# Side-chain swaps in a nanobody against an ArsR family regulator

This site on a bacterial ArsR family regulatory protein from Pseudomonadota posed a mixed chemical problem. Hydrophobic side chains lay among charged groups and exposed backbone, so a binder had to cover the greasy parts without leaving the polar ones buried and unpaired. All structures and outcomes below were model predictions, and none was tested experimentally.

Target sequence: MKLANIIDFQKALGDETRIRILMVIYQHQLCLCHLAHIFKLANSTLSKHLDILRRNGFIHKRKQGRFHYFYFNSAYQQQLNWLFDILADDEIIQSDQKLVKQLIAQELEHLPEIHAKENIL

Starting nanobody (VHH): EVQLVESGGGVVQPGGSLRLSCAASGSVLEIANMYWYRQAAGIERELIATIMENDTTTYVDSVKGRFTISRDNSENTMYLQMNSLRAEDTGLYYCAALIFSDEGRRGYWGQGTLVTVSS

Predicted complex (target, then binder):
Amino acid sequence: MKLANIIDFQKALGDETRIRILMVIYQHQLCLCHLAHIFKLANSTLSKHLDILRRNGFIHKRKQGRFHYFYFNSAYQQQLNWLFDILADDEIIQSDQKLVKQLIAQELEHLPEIHAKENIL
Amino acid sequence: EVQLVESGGGVVQPGGSLRLSCAASGSVLEIANMYWYRQAAGIERELIATIMENDTTTYVDSVKGRFTISRDNSENTMYLQMNSLRAEDTGLYYCAALIFSDEGRRGYWGQGTLVTVSS
């Protein structure tokens, strides 16, 4: 890894929204529609954050059916475990995790409204 | 089609152990996350244990240290090892999963397996 790449890598983590995105994707594969629901942000804003995280190798994107899912790059897990452990009890992070639990429960019940919104992307 | 099938429930004395299994079959491309829920009589179904795609596990306080969730991805199977069972652990235990298939990612439930803890 070159010096410029290390700088970009660290700049990617220097944003509250990107850290919050990483914390939910760390444990779950989520689509853009899921992330928009959790963070209440426009799709264009989220796409910019996701692109930064993807270009720096923190997350990957996969297409499954008509949906695009984002998932954590497990090659970086040992390097980032300290971050995940430090933030485990943070109030904002805990609130995000509650929303993810709700979203997962809805998906387990096969509620189609979430997936229909993703078709716009 | 994708199916989840639980097994391993039964009657056990307090302090005893049981091992539950949940096997996924059908057009399974990849299991993303897996869950154990339980439902006691007159109570809402409760999430008790989770195993994530990155093998991180979580538990509710009432089962921490007594229950262990694990999975074998080569067999598409999840396990719940239940030790030091108590009467209040009696209930119907469900597995659930988010599974990738030919049609995308969807949630699935098993039929439930009964655990009875009584003397």

Numbering is sequential along each chain and follows no antibody scheme. Residues belong to the nanobody unless marked as the target's.

At the start, Tyr35, Tyr37, Ala96, Leu98 and Trp109 gathered around target Leu108, on a helix. CDR3 also reached the strands carrying target Arg62, Gln64 and Tyr69, while CDR2 met target Gln27, His28 and Gln29. A script chose the swaps, and each mutant was built on and compared with the template, meaning the best design up to that point.

## p.Thr56Ile/p.Phe100Trp

Set against the starting template, p.Thr56Ile/p.Phe100Trp was predicted to be a far stronger binder. In CDR2, Thr56 had only grazed target Tyr26 and Gln77, whereas isoleucine settled against target Tyr26, Phe72 and Ser74. In CDR3, tryptophan kept the phenylalanine's contacts with target Arg62, Gln64 and Tyr69 and extended to target Gln29. Both swaps plausibly buried more nonpolar surface, although their contributions could not be separated. Both entered the template.

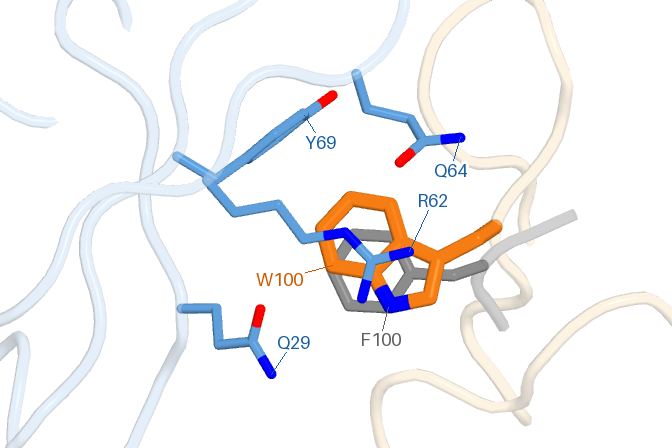
The p.Phe100Trp swap, with the old side chain in gray, the new one in orange and target Gln29, Arg62, Gln64 and Tyr69 in blue. Dashes in these pictures mark polar contacts in a single prediction; the discussion ignores those that don't recur across predictions.

## p.Glu53Leu

The predicted affinity of p.Glu53Leu sank far below the template's. Glu53, in CDR2, had formed a salt bridge with target Arg62, and with leucine there the nanobody could not be placed reliably. Removing the carboxylate probably cost the arginine a charge partner and put a hydrocarbon in polar surroundings. Glu53 stayed.

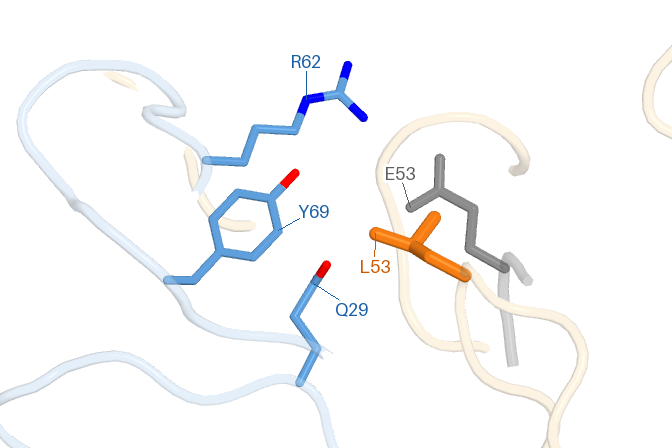
The p.Glu53Leu swap beside target Gln29, Arg62 and Tyr69.

## p.Trp100Tyr/p.Arg105Val

Mutant p.Trp100Tyr/p.Arg105Val was modelled as strongly affinity-lowering and was dropped. No dependable binding geometry emerged. In CDR3, Arg105 had hydrogen-bonded to the backbone of target Gln29, lain against target Tyr69 and Glu107, and paired with that glutamate's charge. Valine lacks the reach and polarity for this, and tyrosine offers a smaller ring surface than Trp100, so either swap could have contributed.

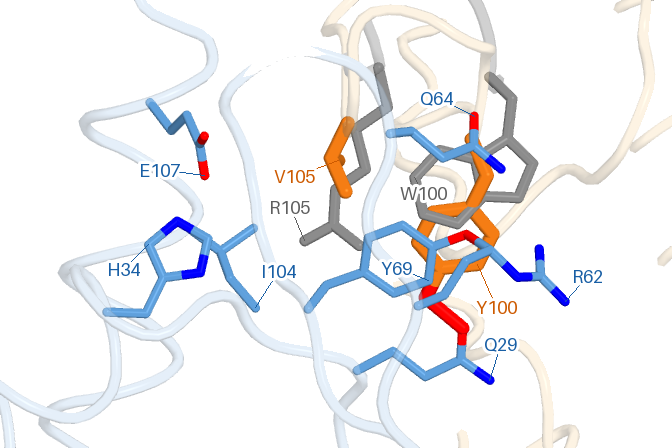
The p.Trp100Tyr/p.Arg105Val swaps among target residues including Gln29, Arg62, Tyr69 and Glu107.

## p.Glu103Asp

Grafting p.Glu103Asp onto the template improved its predicted grip on the target. Glu103, in CDR3, had merely skimmed target Gln64, Gly65 and Phe67. Aspartate formed a salt bridge with target Arg66, hydrogen-bonded to its backbone and rested against target Phe67. Since the charge was unchanged, the gain probably came from a shorter side chain holding the carboxylate where this target loop could use it. Asp103 was carried forward.

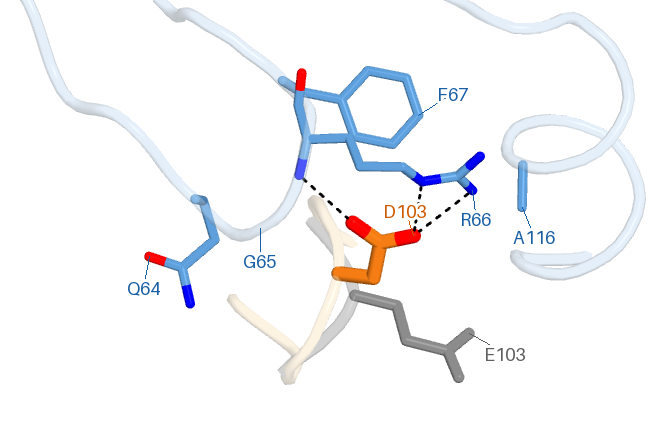
The p.Glu103Asp swap with target Gln64, Gly65, Arg66 and Phe67.

## p.Glu53Thr/p.Gly104Tyr

The p.Glu53Thr/p.Gly104Tyr mutant was predicted to bind far worse, and it yielded no trustworthy complex. Threonine could not supply the charge that Glu53 had offered target Arg62. In CDR3, Gly104 had shared a main-chain hydrogen bond with target Gln64, an arrangement that a bulky ring may have disturbed. The loss could not be assigned to one swap, and neither was kept.

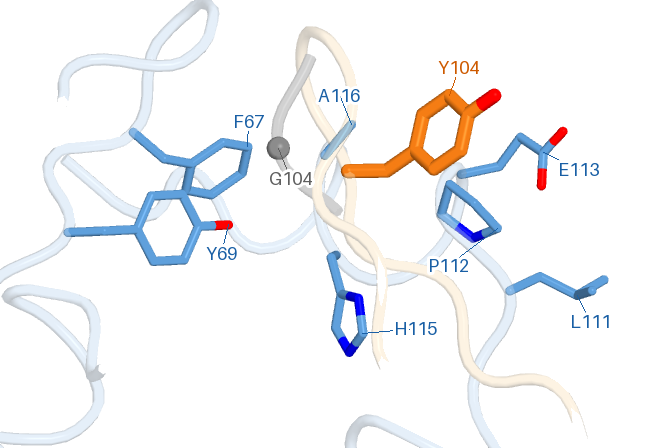
The p.Gly104Tyr swap, laid onto the template's pose, near target residues including Phe67, Tyr69 and Leu111.

## p.Asn33Ser

Compared with the template, p.Asn33Ser was a roughly equivalent binder in the prediction. Asn33, in CDR1, had made marginal contact with target Gln29, and serine had no consistent partner. The amide apparently contributed little that could be lost. The template kept Asn33.

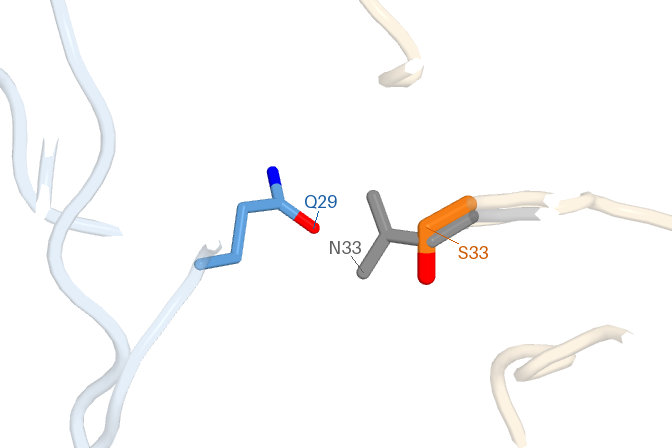
The p.Asn33Ser swap near target Gln29.

## p.Gly104Asn

The computed affinity of p.Gly104Asn fell far below that of the template. The main-chain hydrogen bond to target Gln64 disappeared, and asparagine found no lasting contact in exchange. Trp100 also lost its packing against target Gln29, as did Arg105 against target Glu107. Glycine probably allowed a backbone shape or close approach on which its CDR3 neighbours depended, and it was retained.

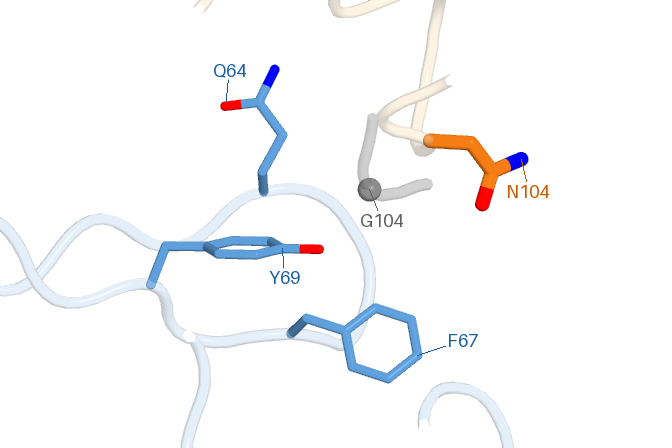
The p.Gly104Asn swap with target Gln64, Phe67 and Tyr69.

## p.Asn33Ser/p.Arg105Glu

Mutant p.Asn33Ser/p.Arg105Glu was predicted to be sharply affinity-lowering, with no well-defined bound position. Because the serine alone had been neutral, the charge reversal was the likely cause. Glutamate would have faced target Glu107 with a like charge, and its side chain could not donate arginine's hydrogen bond to the backbone of target Gln29. The pair was discarded.

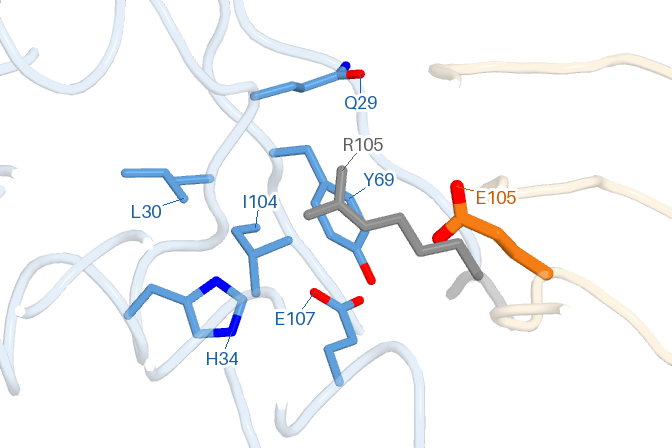
The p.Arg105Glu swap, laid onto the template's pose, with target residues including Gln29, Tyr69 and Glu107.

## p.Ala97Val/p.Asp102Asn

Adding p.Ala97Val/p.Asp102Asn to the template greatly loosened its modelled grip. Both CDR3 positions were peripheral: residue 97 brushed target Leu108 before and after, while the faint contacts of residue 102 moved from target Gln64 and Gly65 to target Arg66 and Phe67.

Elsewhere, Glu30 lost its salt bridge with target Arg62, Trp100 traded target Gln29 and Arg62 for target Phe67, and Glu53 gained a hydrogen bond to target Gln29. The swapped residues' own contacts did not explain the drop, which may have reflected a shift in how the loops sat. Neither swap was adopted.

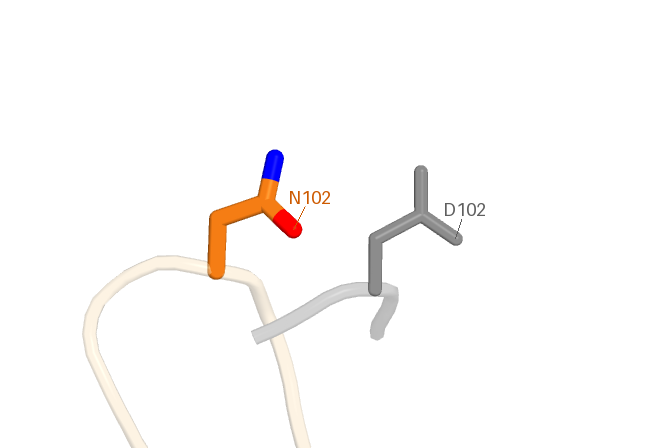
The p.Asp102Asn swap, with the old binder laid onto the new pose and no target residue close enough to draw.

## p.Leu98Gly

The p.Leu98Gly mutant was expected to bind much worse and was set aside. Leu98, in CDR3, had leaned on target Glu107 and Leu108, and without its side chain the nanobody's placement became uncertain. Glycine probably left a gap in the hydrophobic cover over the helix, and it may also have made the loop floppier.

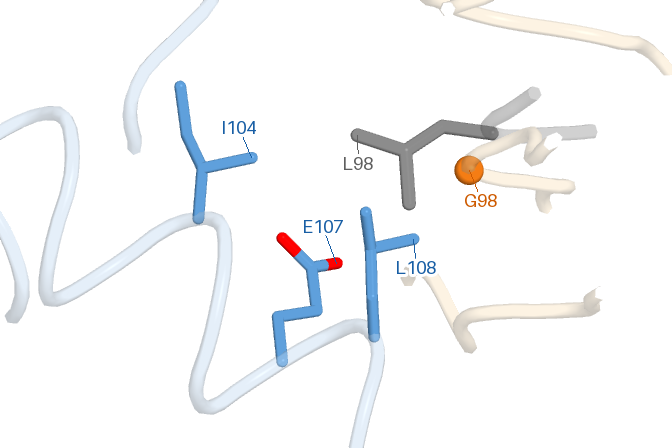
The p.Leu98Gly swap opposite target Ile104, Glu107 and Leu108.

## p.Ser101Leu

Set against the template, p.Ser101Leu was predicted to be an approximately equal binder. This CDR3 residue hydrogen-bonded to target Gln64 through its backbone with either side chain, which probably explained the tolerance. Arg105 gained a backbone hydrogen bond to target Tyr69 without evident benefit. Ser101 remained.

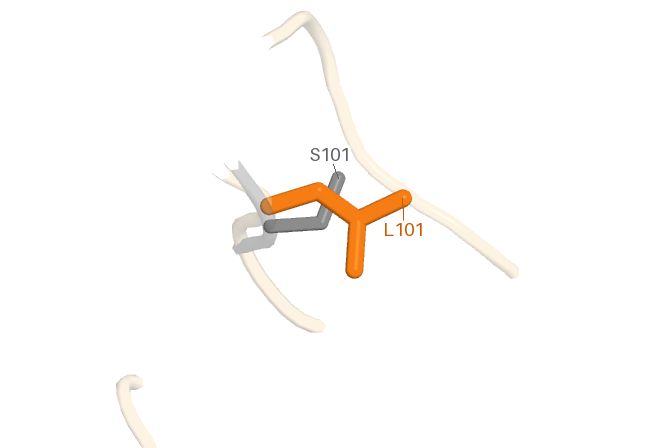
The p.Ser101Leu swap, with no target residue near enough to be shown.

## p.Ala96Met

The modelled affinity of p.Ala96Met dropped far below the template's. Ala96, at the base of CDR3, had set its methyl group against target Leu108, and the mutant gave no convincing complex. Methionine is also hydrophobic, so the likely trouble was its size in a space shared with other side chains. The template was unchanged.

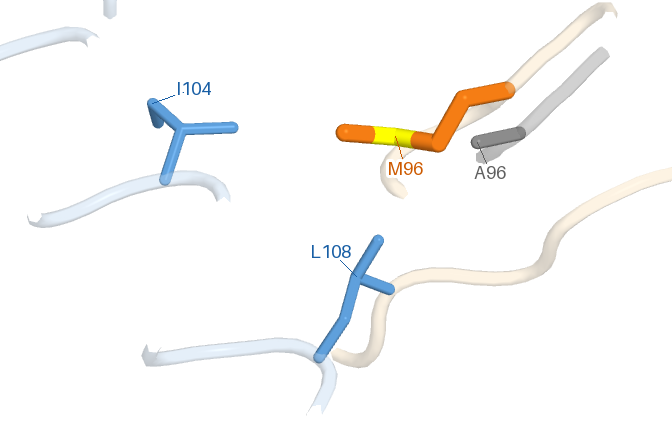
The p.Ala96Met swap beside target Ile104 and Leu108.

## p.Asn33Ser/p.Met52Gln

Mutant p.Asn33Ser/p.Met52Gln was computed to be affinity-enhancing. Met52, in CDR2, had lain across target Gln27, His28 and Gln29. Glutamine stayed against that histidine and hydrogen-bonded to the backbone of target Tyr26 and Gln27, while Ser33 again had no regular partner. As the serine alone had been neutral on this same template, the gain probably came from an amide satisfying exposed backbone that methionine could only cover. Both swaps joined the template.

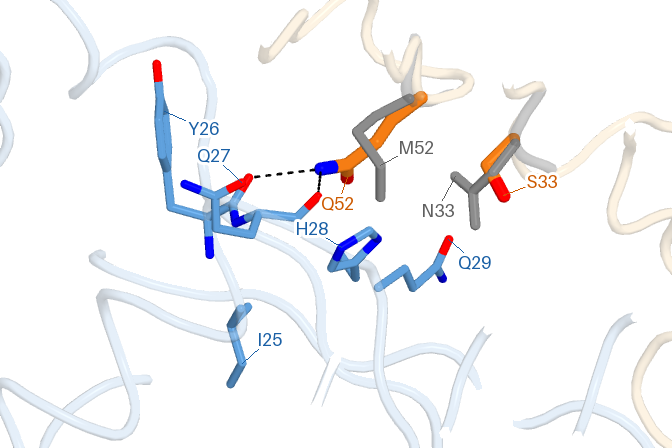
The p.Asn33Ser/p.Met52Gln swaps along target Ile25, Tyr26, Gln27, His28 and Gln29.

## p.Thr58Leu/p.Gly107Leu

Grafting p.Thr58Leu/p.Gly107Leu onto the template severely weakened its predicted grip, leaving the binding mode unresolved. Thr58, in CDR2, had sat against target Tyr26 and Gln27, and the backbone of Gly107, in CDR3, had hydrogen-bonded to target His110. A larger side chain could have crowded either spot, and this mutant did not distinguish them. Both swaps were dropped.

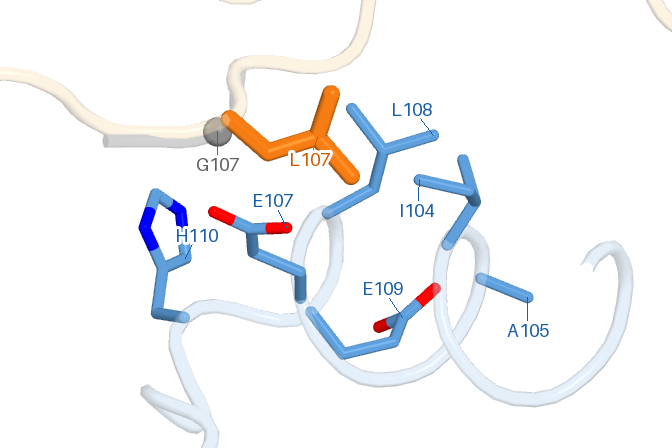
The p.Gly107Leu swap, laid onto the template's pose, with target residues including Glu107, Leu108 and His110.

## p.Ala96Met on the Ser33/Gln52 template

On this template, p.Ala96Met was again predicted to bind far worse. This time a complex could be interpreted, with methionine touching target Ile104 instead of target Leu108. Tyr35, Tyr37 and Leu98 all lost their hold on that leucine, as though the longer side chain had wedged the helix away. New contacts from Ala32, Tyr35 and Asn54 to target Gln29, His28 and Ser74, respectively, did not compensate. Ala96 stayed.

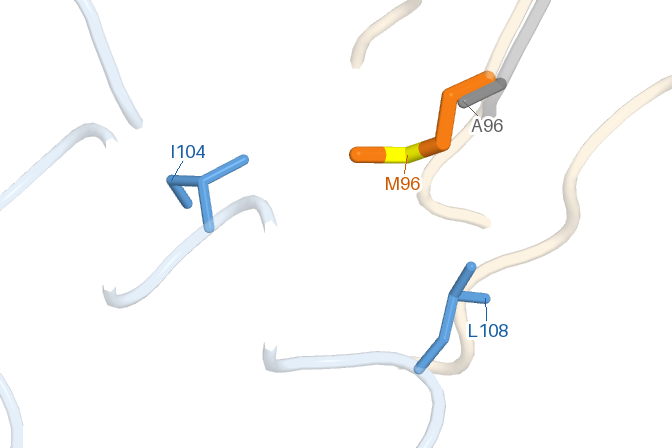
The p.Ala96Met swap with target Ile104 and Leu108.

## p.Gln52Met/p.Trp100Phe

Relative to the template, p.Gln52Met/p.Trp100Phe was modelled as a far weaker binder. Methionine rested on target Gln27, His28 and Gln29 but lacked glutamine's hydrogen bonds to the target backbone, while phenylalanine touched the same residues as tryptophan. Arg105 also lost its packing against target Glu107, and framework Trp109 its hydrogen bond to target Glu109. The contacts suggested a cost at position 52, although the smaller ring may have mattered too. Neither reversion was kept.

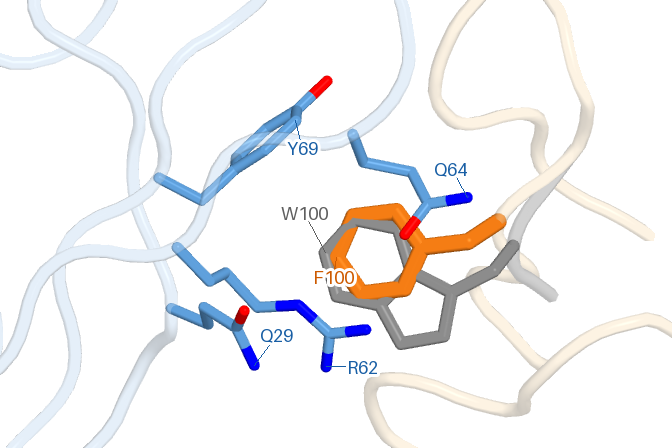
The p.Trp100Phe swap among target Gln29, Arg62, Gln64 and Tyr69.

## p.Arg105Tyr/p.Gly107Tyr

The expected affinity of p.Arg105Tyr/p.Gly107Tyr sank far beneath the template's, and no credible bound arrangement was found. Tyrosine at 105 could not reproduce the salt bridge to target Glu107. A ring at 107 may also have blocked the backbone's approach to target His110. Either effect could have been responsible, and the template stood.

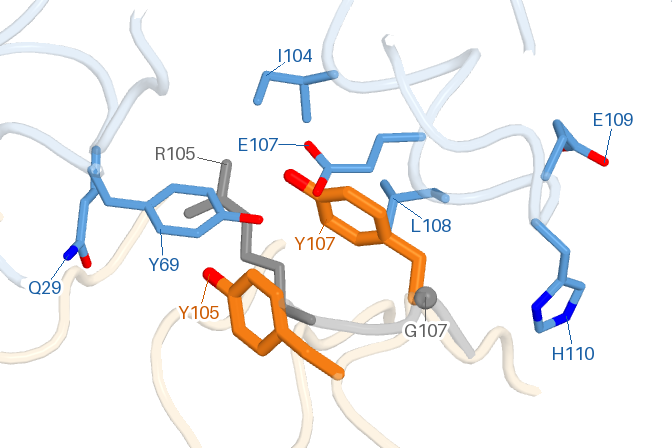
The p.Arg105Tyr/p.Gly107Tyr swaps, laid onto the template's pose, with target residues including Gln29, Tyr69, Glu107 and His110.

## p.Ile56Thr/p.Trp100Phe

Mutant p.Ile56Thr/p.Trp100Phe was predicted to be affinity-lowering. Threonine only brushed target Tyr26, Phe72 and Ser74, where isoleucine had fitted closely, and phenylalanine no longer reached target Gln29. A new backbone hydrogen bond from Arg105 to target Tyr69 did not make up the difference. Reduced burial was a plausible cause, though the two positions again changed together. The template kept Ile56 and Trp100.

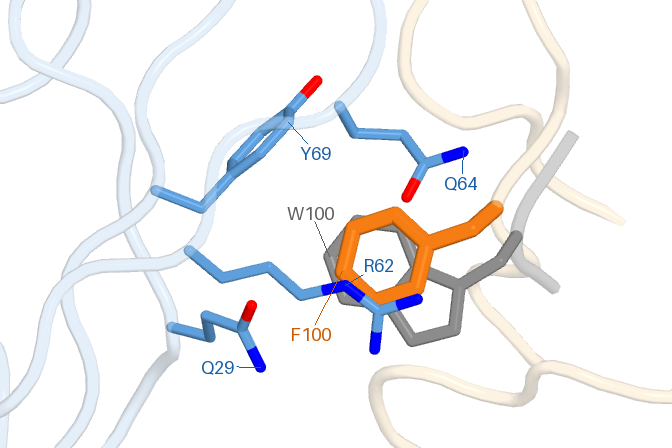
The p.Trp100Phe swap next to target Gln29, Arg62, Gln64 and Tyr69.

## The resulting design

The best design was p.Asn33Ser/p.Met52Gln/p.Thr56Ile/p.Phe100Trp/p.Glu103Asp. It was predicted to bind far better than the start, and its interface was modelled with confidence, although framework Asp61 lay near the like charge of target Asp89.

Final sequence: EVQLVESGGGVVQPGGSLRLSCAASGSVLEIASMYWYRQAAGIERELIATIQENDITTYVDSVKGRFTISRDNSENTMYLQMNSLRAEDTGLYYCAALIWSDDGRRGYWGQGTLVTVSS

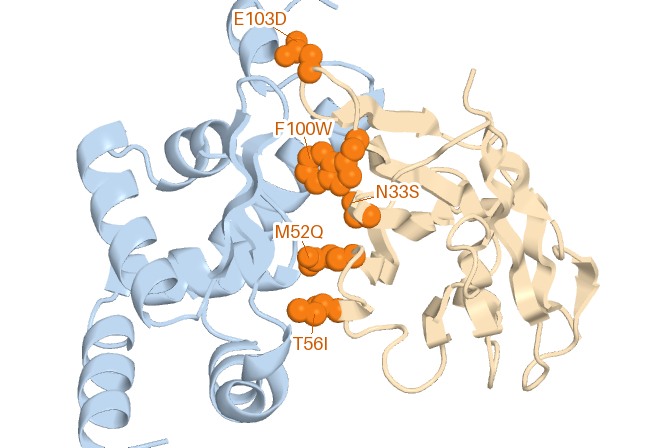
The whole final complex, with the target in pale blue, the nanobody in pale orange and the side chains that differ from the start as orange spheres.

## What the predictions favored

At the helix bearing target Leu108, the predictions favored a snug hydrophobic cover, with a small alanine at 96 and a leucine at 98. Tyr35, Tyr37 and Trp109 completed that cover but were never varied.

At the target's charged residues, they favored opposite charges of suitable reach: Glu30 and Glu53 for target Arg62, the short Asp103 for target Arg66, and Arg105 for target Glu107. The backbone at target Tyr26 and Gln27 appeared to suit the amide of Gln52. Nonpolar Ile56 and the broad ring of Trp100 were favored as a pair, while positions 33 and 101 tolerated the swaps tried.

The changes to avoid, by these predictions, were added bulk at 96, loss of the side chain at 98, replacement of Gly104, and removal of the charge at 53 or 105. Large residues at 107, leucine at 58 and the swaps at 97 and 102 also warranted caution, although each was seen only alongside another swap.